Scientist: The target is small ribosomal subunit protein uS5c from Viridiplantae: MQESVVQVSRVTKITKGGSQMSFRATVVVGDGKGLVGVGCQKAKEVQIAVTKAASDARKSAKRAPITKGDTFPHRVTVKGKGGAVVMLRPASPGTGVIAGGACRTVLELAGYKNCFAKQLGSSNPLNNARAVVAGLNEMRTFKEVAKMRDMTLEELFSA

The starting minibinder is: ESEEEKKRKELEKKIVELVENGGEGEDEDEDEDEDLSEEERLRNRILVLLANAMRIGFSKEEALELMEKLLKNSSRNTKVIKEVIKILKQ

The predicted pose of the binder on its target:
């Protein structure tokens, strides 16, 4: 599984013994075949924070739907935490991944090759990455839609 | 050149661009946490690049060598470069 660090920041923790410096890392993991997760963890050292965040991301990873054109089955707009709003839209083959920041990293590691994503709210990388994953989890494949409507795929496409 | 040498050169190029340009012209994704000075934002971005490199096999010592080389050769943001070196030695 591939990993990409999307954010590292220094944070201060105040304790009874004084202030304590640590690092927060946000990591995205994916297999390029639909499995993608986002993790966020803190540690005193950057590499330890990254390792912990990668482990957190792997634990939360879920399979997202990828169509034959390496894109989404349909568009979705999702509101995440912290005012994050992300719009995900399918694109035709050859378009590439048109996305910025953490959104692009999530989509590339998930294995999408033709899609649009737009950050419409907060620019916080963690919140945007989590919003993208939430949007991918809201998507339904054509097989799932047919099952939900008690139809075959042939019936669905002939309508 | 080996695949490892290509990755090292690409990493060096990216860090040099960050140091020389101060991160200007990039997306504003980092400014949401945003009591950060420009120097603190630059430090964090360099740390992201080094962290990604070390996850694919770049050693801590190779990262230090790169940053010490940049400190020697750079006239801009030398305080940030020194801070990253200090963090790597920790």
């Amino acid at each position: 599984m591939q990993e990409s660090v999307v954010q590292v920041s220094r944070v201060t923790k105040i304790t009874k013994g004084g202030s304590q410096m640590s690092f927060r890392a946000t990591v995205v993991v994916g297999d390029g075949k639909g499995l993608v997760g986002v993790g966020c963890q803190k540690a005193k050292e950057v590499q330890i924070a990254v390792t912990k965040a990668a482990s957190d991301a792997r634990k939360s990873a879920k399979r997202a739907p990828i169509t034959k054109g390496d894109t989404f089955p349909h568009r979705v707009t999702v509101k995440g935490k912290g005012g994050a709003v992300v719009m995900l839209r399918p694109a035709s083959p050859g378009t590439g991944v048109i996305a910025g920041g953490a959104c692009r990293t999530v989509l590339e590691l998930a294995g999408y090759k033709n899609c649009f994503a737009k950050q419409l709210g907060s620019s916080n990388p963690l919140n945007n990455a989590r919003a993208v994953v939430a949007g991918l989890n809201e998507m339904r494949t054509f097989k799932e839609v047919a099952k939900m409507r008690d139809m075959t795929l042939e019936e669905l496409f002939s309508a | 050149e080996s695949e490892e040498e290509k990755k090292r050169k690409e990493l060096e190029k990216k860090i040099v661009e960050l140091v020389e340009n101060g991160g200007e012209g990039e997306d504003e994704d980092e400014d949401e946490d945003e009591d950060l000075s420009e120097e603190e934002r630059l430090r964090n971005r360099i740390l992201v690049l080094l962290a990604n490199a070390m996850r694919i096999g770049f050693s801590k010592e190779e990262a230090l060598e790169l940053m010490e080389k940049l400190l020697k050769n750079s006239s801009r943001n030398t305080k940030v470069i020194k801070e990253v070196i200090k963090i790597l030695k920790q």

Colleague: All structures and binding effects here are computed, not measured.

Scientist: What does the binder mutation D31G do to the interaction?

Colleague: Nothing notable; it is predicted to hold. Loop residue D31 only grazes target S123, and glycine grazes S123, N124 and P125. We keep the starting design.

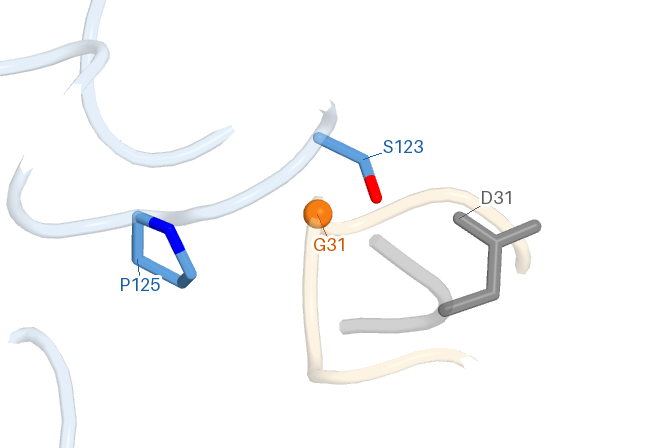
D31G near target S123 and P125, old binder overlaid on the new pose, with old side chains gray, new ones orange and target residues blue. Only one of the repeated predictions is pictured each time, with dashes for its possible hydrogen bonds; the text counts only contacts that most of the models share.

Scientist: Does E32H+V48E damage the interface?

Colleague: Yes, predicted binding suffers, with no reliable pose. Binder E32 lay against target S123 and N124, and V48, in helix 2, against target V5, Q7 and V8. Burying a charge beside those valines could be costly, but the mutations aren't separated.

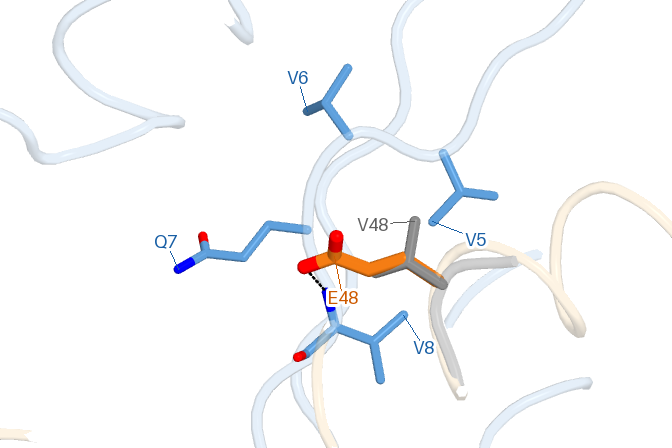
V48E with target V5, V6, Q7 and V8.

Scientist: Does N52Y strengthen binding?

Colleague: No, predicted binding gets much weaker, and the pose becomes uncertain. Binder N52 rests on target V5 and hydrogen-bonds to its backbone. Tyrosine is probably too bulky to replace that small amide.

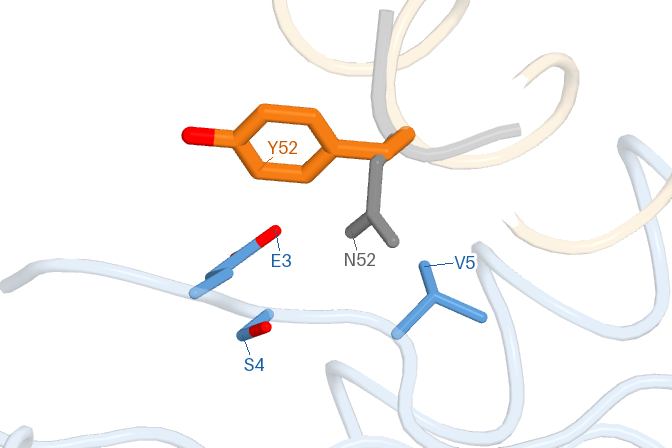
N52Y with target E3, S4 and V5.

Scientist: Summarise the consequence of A51M.

Colleague: Enhanced predicted binding. Alanine in helix 2 touched only target V5; methionine reaches V46, Q47 and V50 on a target helix, plausibly filling a largely hydrophobic gap. Binder I87 also gains contact with target V46, though binder R55 loses its hydrogen bond to target T51. This becomes the best design so far.

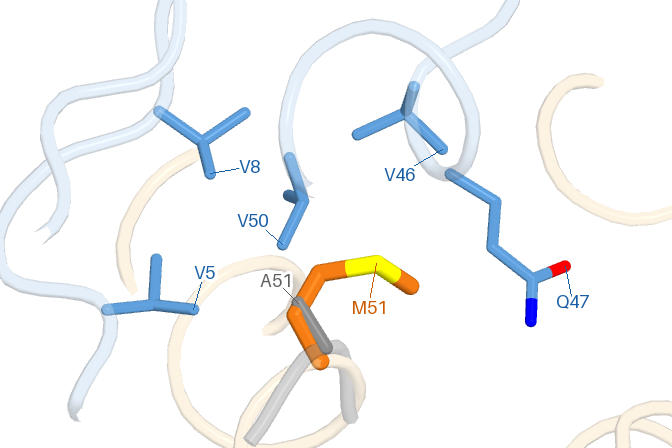
A51M with target V5, V8, V46, Q47 and V50.

Scientist: How does E26V+E32V+S74A+N77V compare with that design?

Colleague: It outperforms it in predicted affinity, so all four carry forward. Binder E32 by now only grazed target S123, whereas V32 hydrogen-bonds to it through the backbone. The other three positions make no lasting contact. Binder D31 and N44 gain hydrogen bonds to the backbone of target A102 and V8, respectively. No single mutation can take the credit.

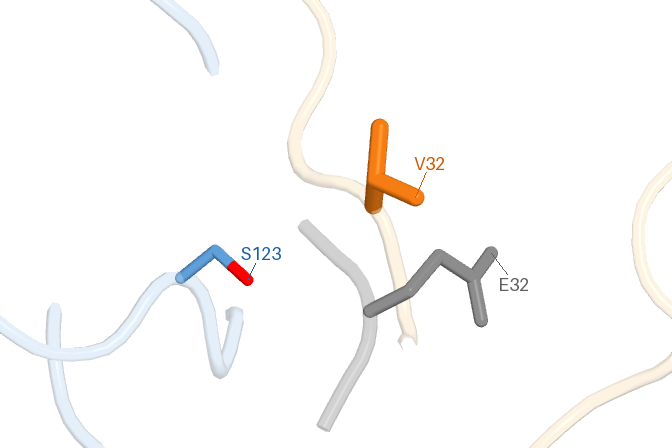
E32V with target S123.

Scientist: What does R43I do to the interaction?

Colleague: It is predicted to hold. Binder R43 leaned on target R10 despite their like charges; isoleucine hardly reaches it, and binder E40 gains a salt bridge there. Relief from repulsion may offset lost packing. We keep R43.

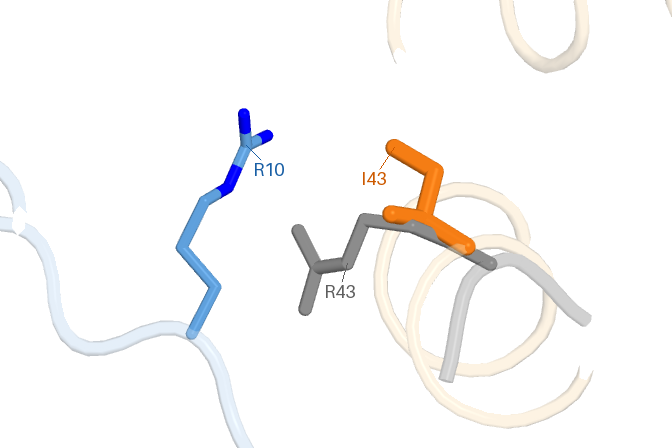
R43I with target R10.

Scientist: Does R55Y damage the interface?

Colleague: Yes, predicted binding suffers badly, leaving no dependable pose. Binder R55 forms a salt bridge with target E3, hydrogen-bonds to its backbone and lies against target V50. A rigid, neutral ring cannot supply that charge pairing, which may explain the loss.

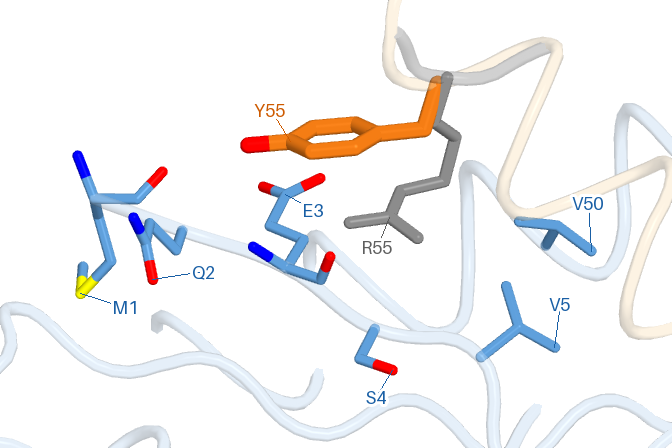
R55Y overlaid on the earlier design's pose, with target E3, V5 and V50.

Scientist: Does I46L strengthen binding?

Colleague: No, predicted binding stays about the same. Although in helix 2, neither side chain makes steady contact with the target. I46 stays.

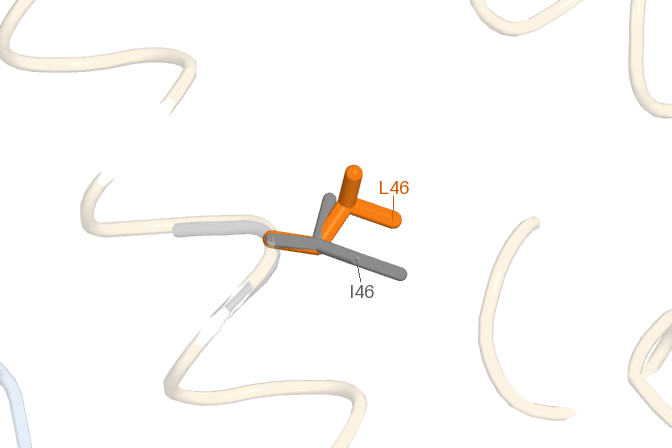
I46L, with no target residue close enough to draw.

Scientist: Summarise the consequence of L47I+M54G+E83Q+Q90K.

Colleague: Greatly reduced predicted binding, with no trustworthy pose. Binder L47 sat on target V8, M54 on target Q47, and E83 paired with target R10; Q90 was marginal. Glycine removes packing and can destabilise a helix, while glutamine gives up the salt bridge. Any of these changes could contribute.

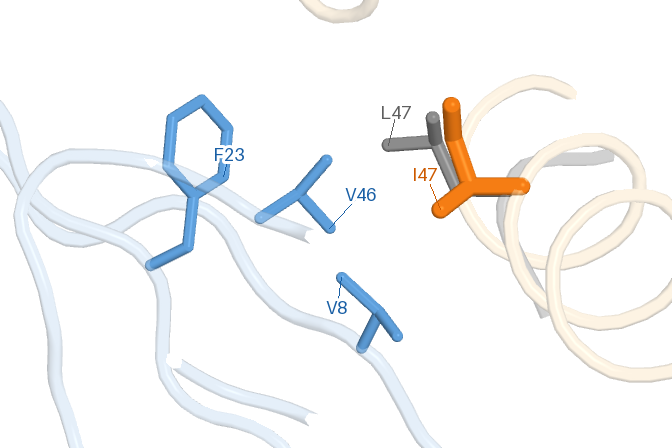
L47I with target V8, F23 and V46.

Scientist: How does E34D+R43Y+R55F+E62K compare with the best design so far?

Colleague: It falls short in predicted affinity. Binder Y43 covers target R10 and F23, and F55 spreads over target E3, S4, V5 and V50, but the salt bridge and hydrogen bond to E3 vanish. Binder N44 also loses its bond to target V8, while positions 34 and 62 make no steady contact. The added packing seems not to repay the polar losses.

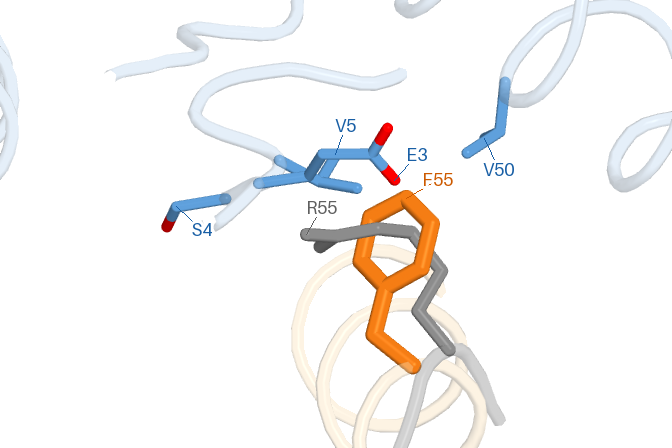
R55F with target E3, S4, V5 and V50.

Scientist: What does E12V+V32E+M51A+E68K do to the interaction?

Colleague: It is predicted to hold, surprisingly, since two accepted mutations are undone. Binder A51 retreats to target V5, E32 loses the bond to target S123, and positions 12 and 68 remain uninvolved. New hydrogen bonds from binder R55 to target T51 and binder Q90 to target K44 might compensate, but others disappear, so the contacts don't settle it. Nothing carries forward.

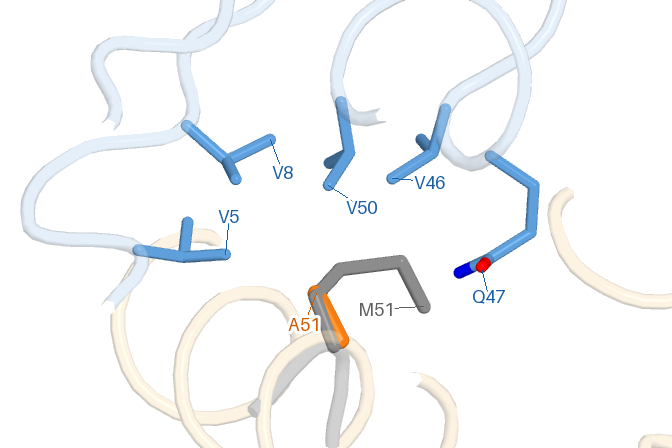
M51A with target V5, V8, V46, Q47 and V50.

Scientist: Does D31G+T78R damage the interface?

Colleague: No, predicted binding holds. Glycine gives up binder D31's hydrogen bonds to target A102 and Q119, which therefore seem dispensable. Position 78 stays out of steady contact. Neither mutation is kept.

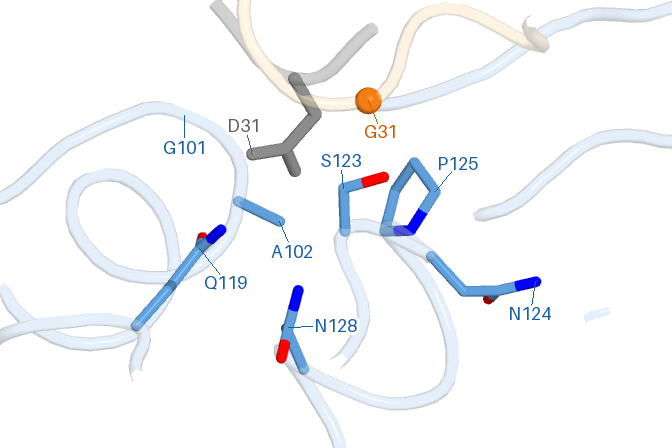
D31G with target A102, Q119, S123 and P125.

Scientist: Does E34D+R41E+M51A+R55F strengthen binding?

Colleague: No, predicted binding gets much weaker. Binder A51 only brushes target V5 and V50, and F55 lacks the salt bridge to target E3. Positions 34 and 41 make no lasting contact. Losing hydrophobic filling and charge pairing together may be too much, though neither is isolated.

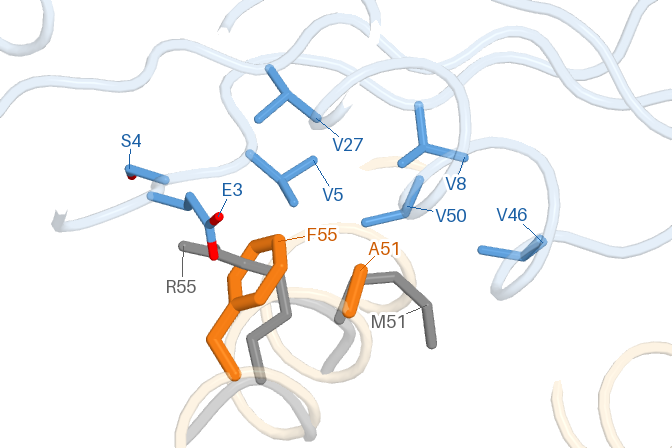
R55F and M51A with target E3, V5, V46 and V50.

Scientist: Summarise the consequence of D29N+E34Q+R43D+K60R.

Colleague: Greatly reduced predicted binding. Binder N29 keeps the backbone bond to target G101 but stops packing against G100, and D43 loses touch with target R10 despite their opposite charges. Positions 34 and 60 merely gain or lose a glancing contact. These changes don't clearly explain so large a drop.

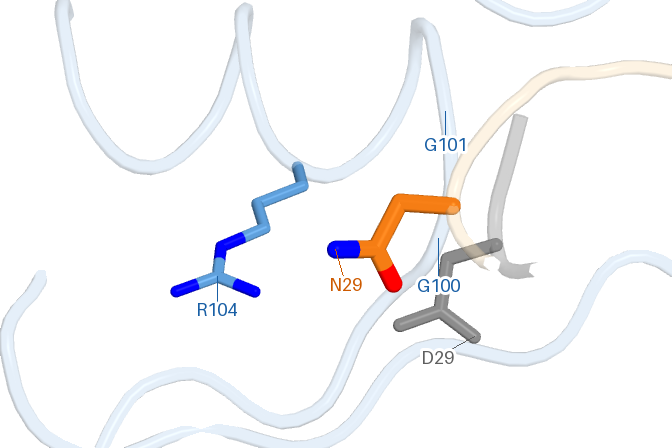
D29N with target G100, G101 and R104.

Scientist: How does D31G alone compare with the best design so far?

Colleague: It matches it closely in predicted affinity. The hydrogen bonds to target A102 and Q119 go again, leaving light contact with S123 and P125. Bonds from a flexible loop may be worth little. D31 stays.

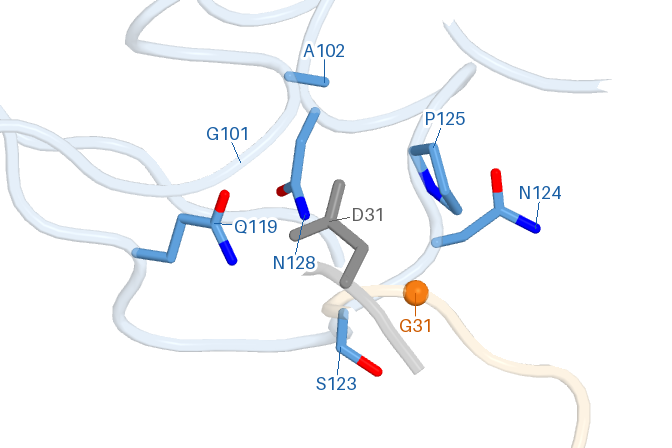
D31G with target A102, Q119, S123 and P125.

Scientist: What does V32Q+R55K do to the interaction?

Colleague: It is predicted to hold. Binder Q32 keeps the backbone bond to target S123. K55 loses the hydrogen bond to target E3's backbone but keeps the salt bridge, suggesting that positive charge matters most there. Neither is adopted.

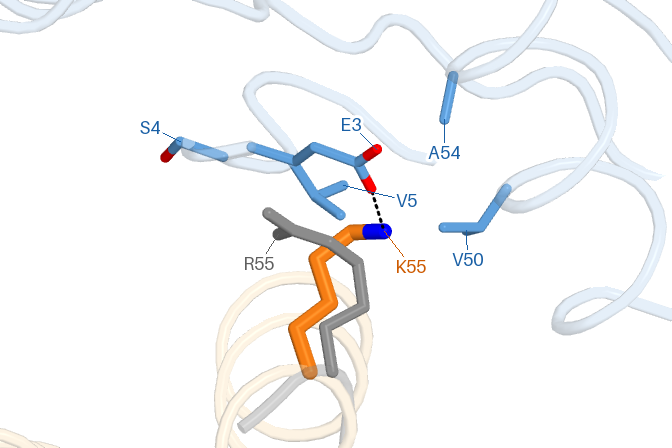
R55K with target E3, V5 and V50.

Scientist: Does D31G+F58M damage the interface?

Colleague: No, it is predicted to benefit binding, and both carry forward. Binder G31 again sheds its predecessor's hydrogen bonds, while binder R55 regains one to target T51. D31G alone changed little, which points to F58M or the pairing. Neither residue at binder position 58 steadily touches the target, so any effect is presumably indirect.

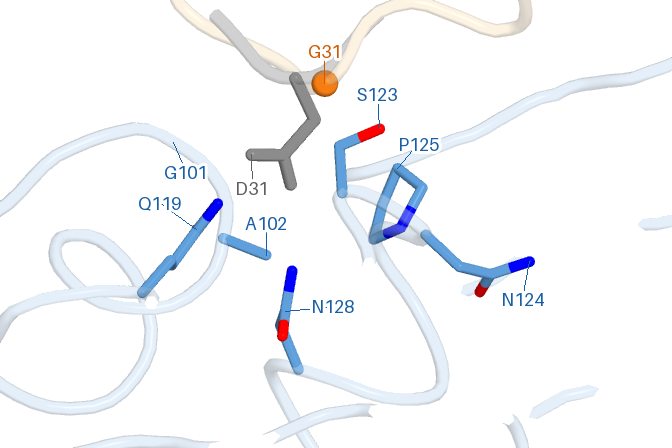
D31G with target A102, Q119, S123 and P125.

Scientist: Does R43F+L47M+R55V+I87N strengthen binding?

Colleague: No, predicted binding gets weaker. Binder F43 adds contact with target F23, and M47 with target V46, but N87 lets go of V46. Binder V55 still touches target E3 without the salt bridge, and loses target V50 and T51. That fits the earlier uncharged replacements at 55, though the blame may be shared.

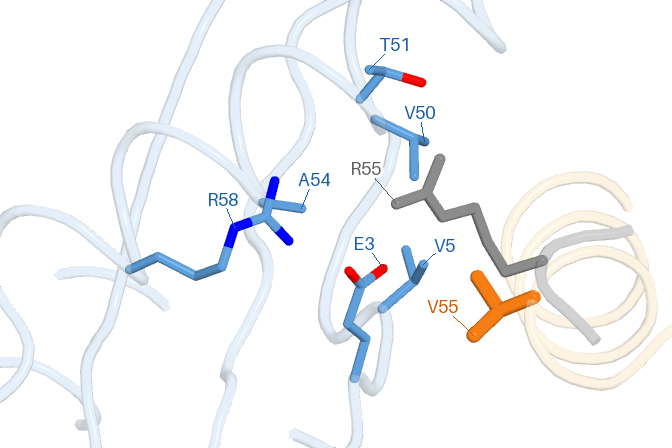
R55V with target E3, V50, T51 and R58.

Scientist: Which design comes out best overall?

Colleague: The one carrying E26V+D31G+E32V+A51M+F58M+S74A+N77V, with a confidently modelled interface and far better predicted binding than the start: ESEEEKKRKELEKKIVELVENGGEGVDEDEGVDEDLSEEERLRNRILVLLMNAMRIGMSKEEALELMEKLLKNASRVTKVIKEVIKILKQ

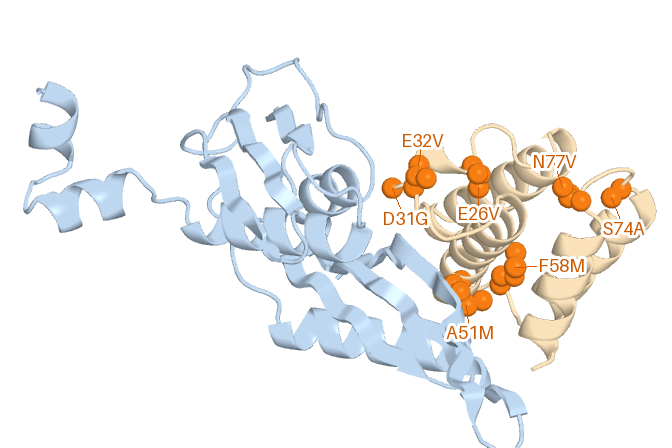
The final complex, target pale blue and binder pale orange, with side chains that differ from the start as orange spheres.

Scientist: What does this target want from a binder?

Colleague: The predictions favor a helix laid along the target strand from E3 to R10. Binder L47 and V48 supply hydrophobic packing around target V5 and V8, while N44 and N52 offer small amides to the strand's backbone. Methionine at 51 helps by reaching target V46, Q47 and V50, though alanine can be tolerated. Position 55 wants arginine or lysine facing target E3.

Around that core, the favored design keeps binder M54 on target Q47, I87 on target F23 and V46, and E83 paired with target R10, although none was changed alone. Binder loop positions 31 and 32 are forgiving. Avoid a bulky ring at 52 and an uncharged residue at 55 and, more tentatively, acids at 43 or 48.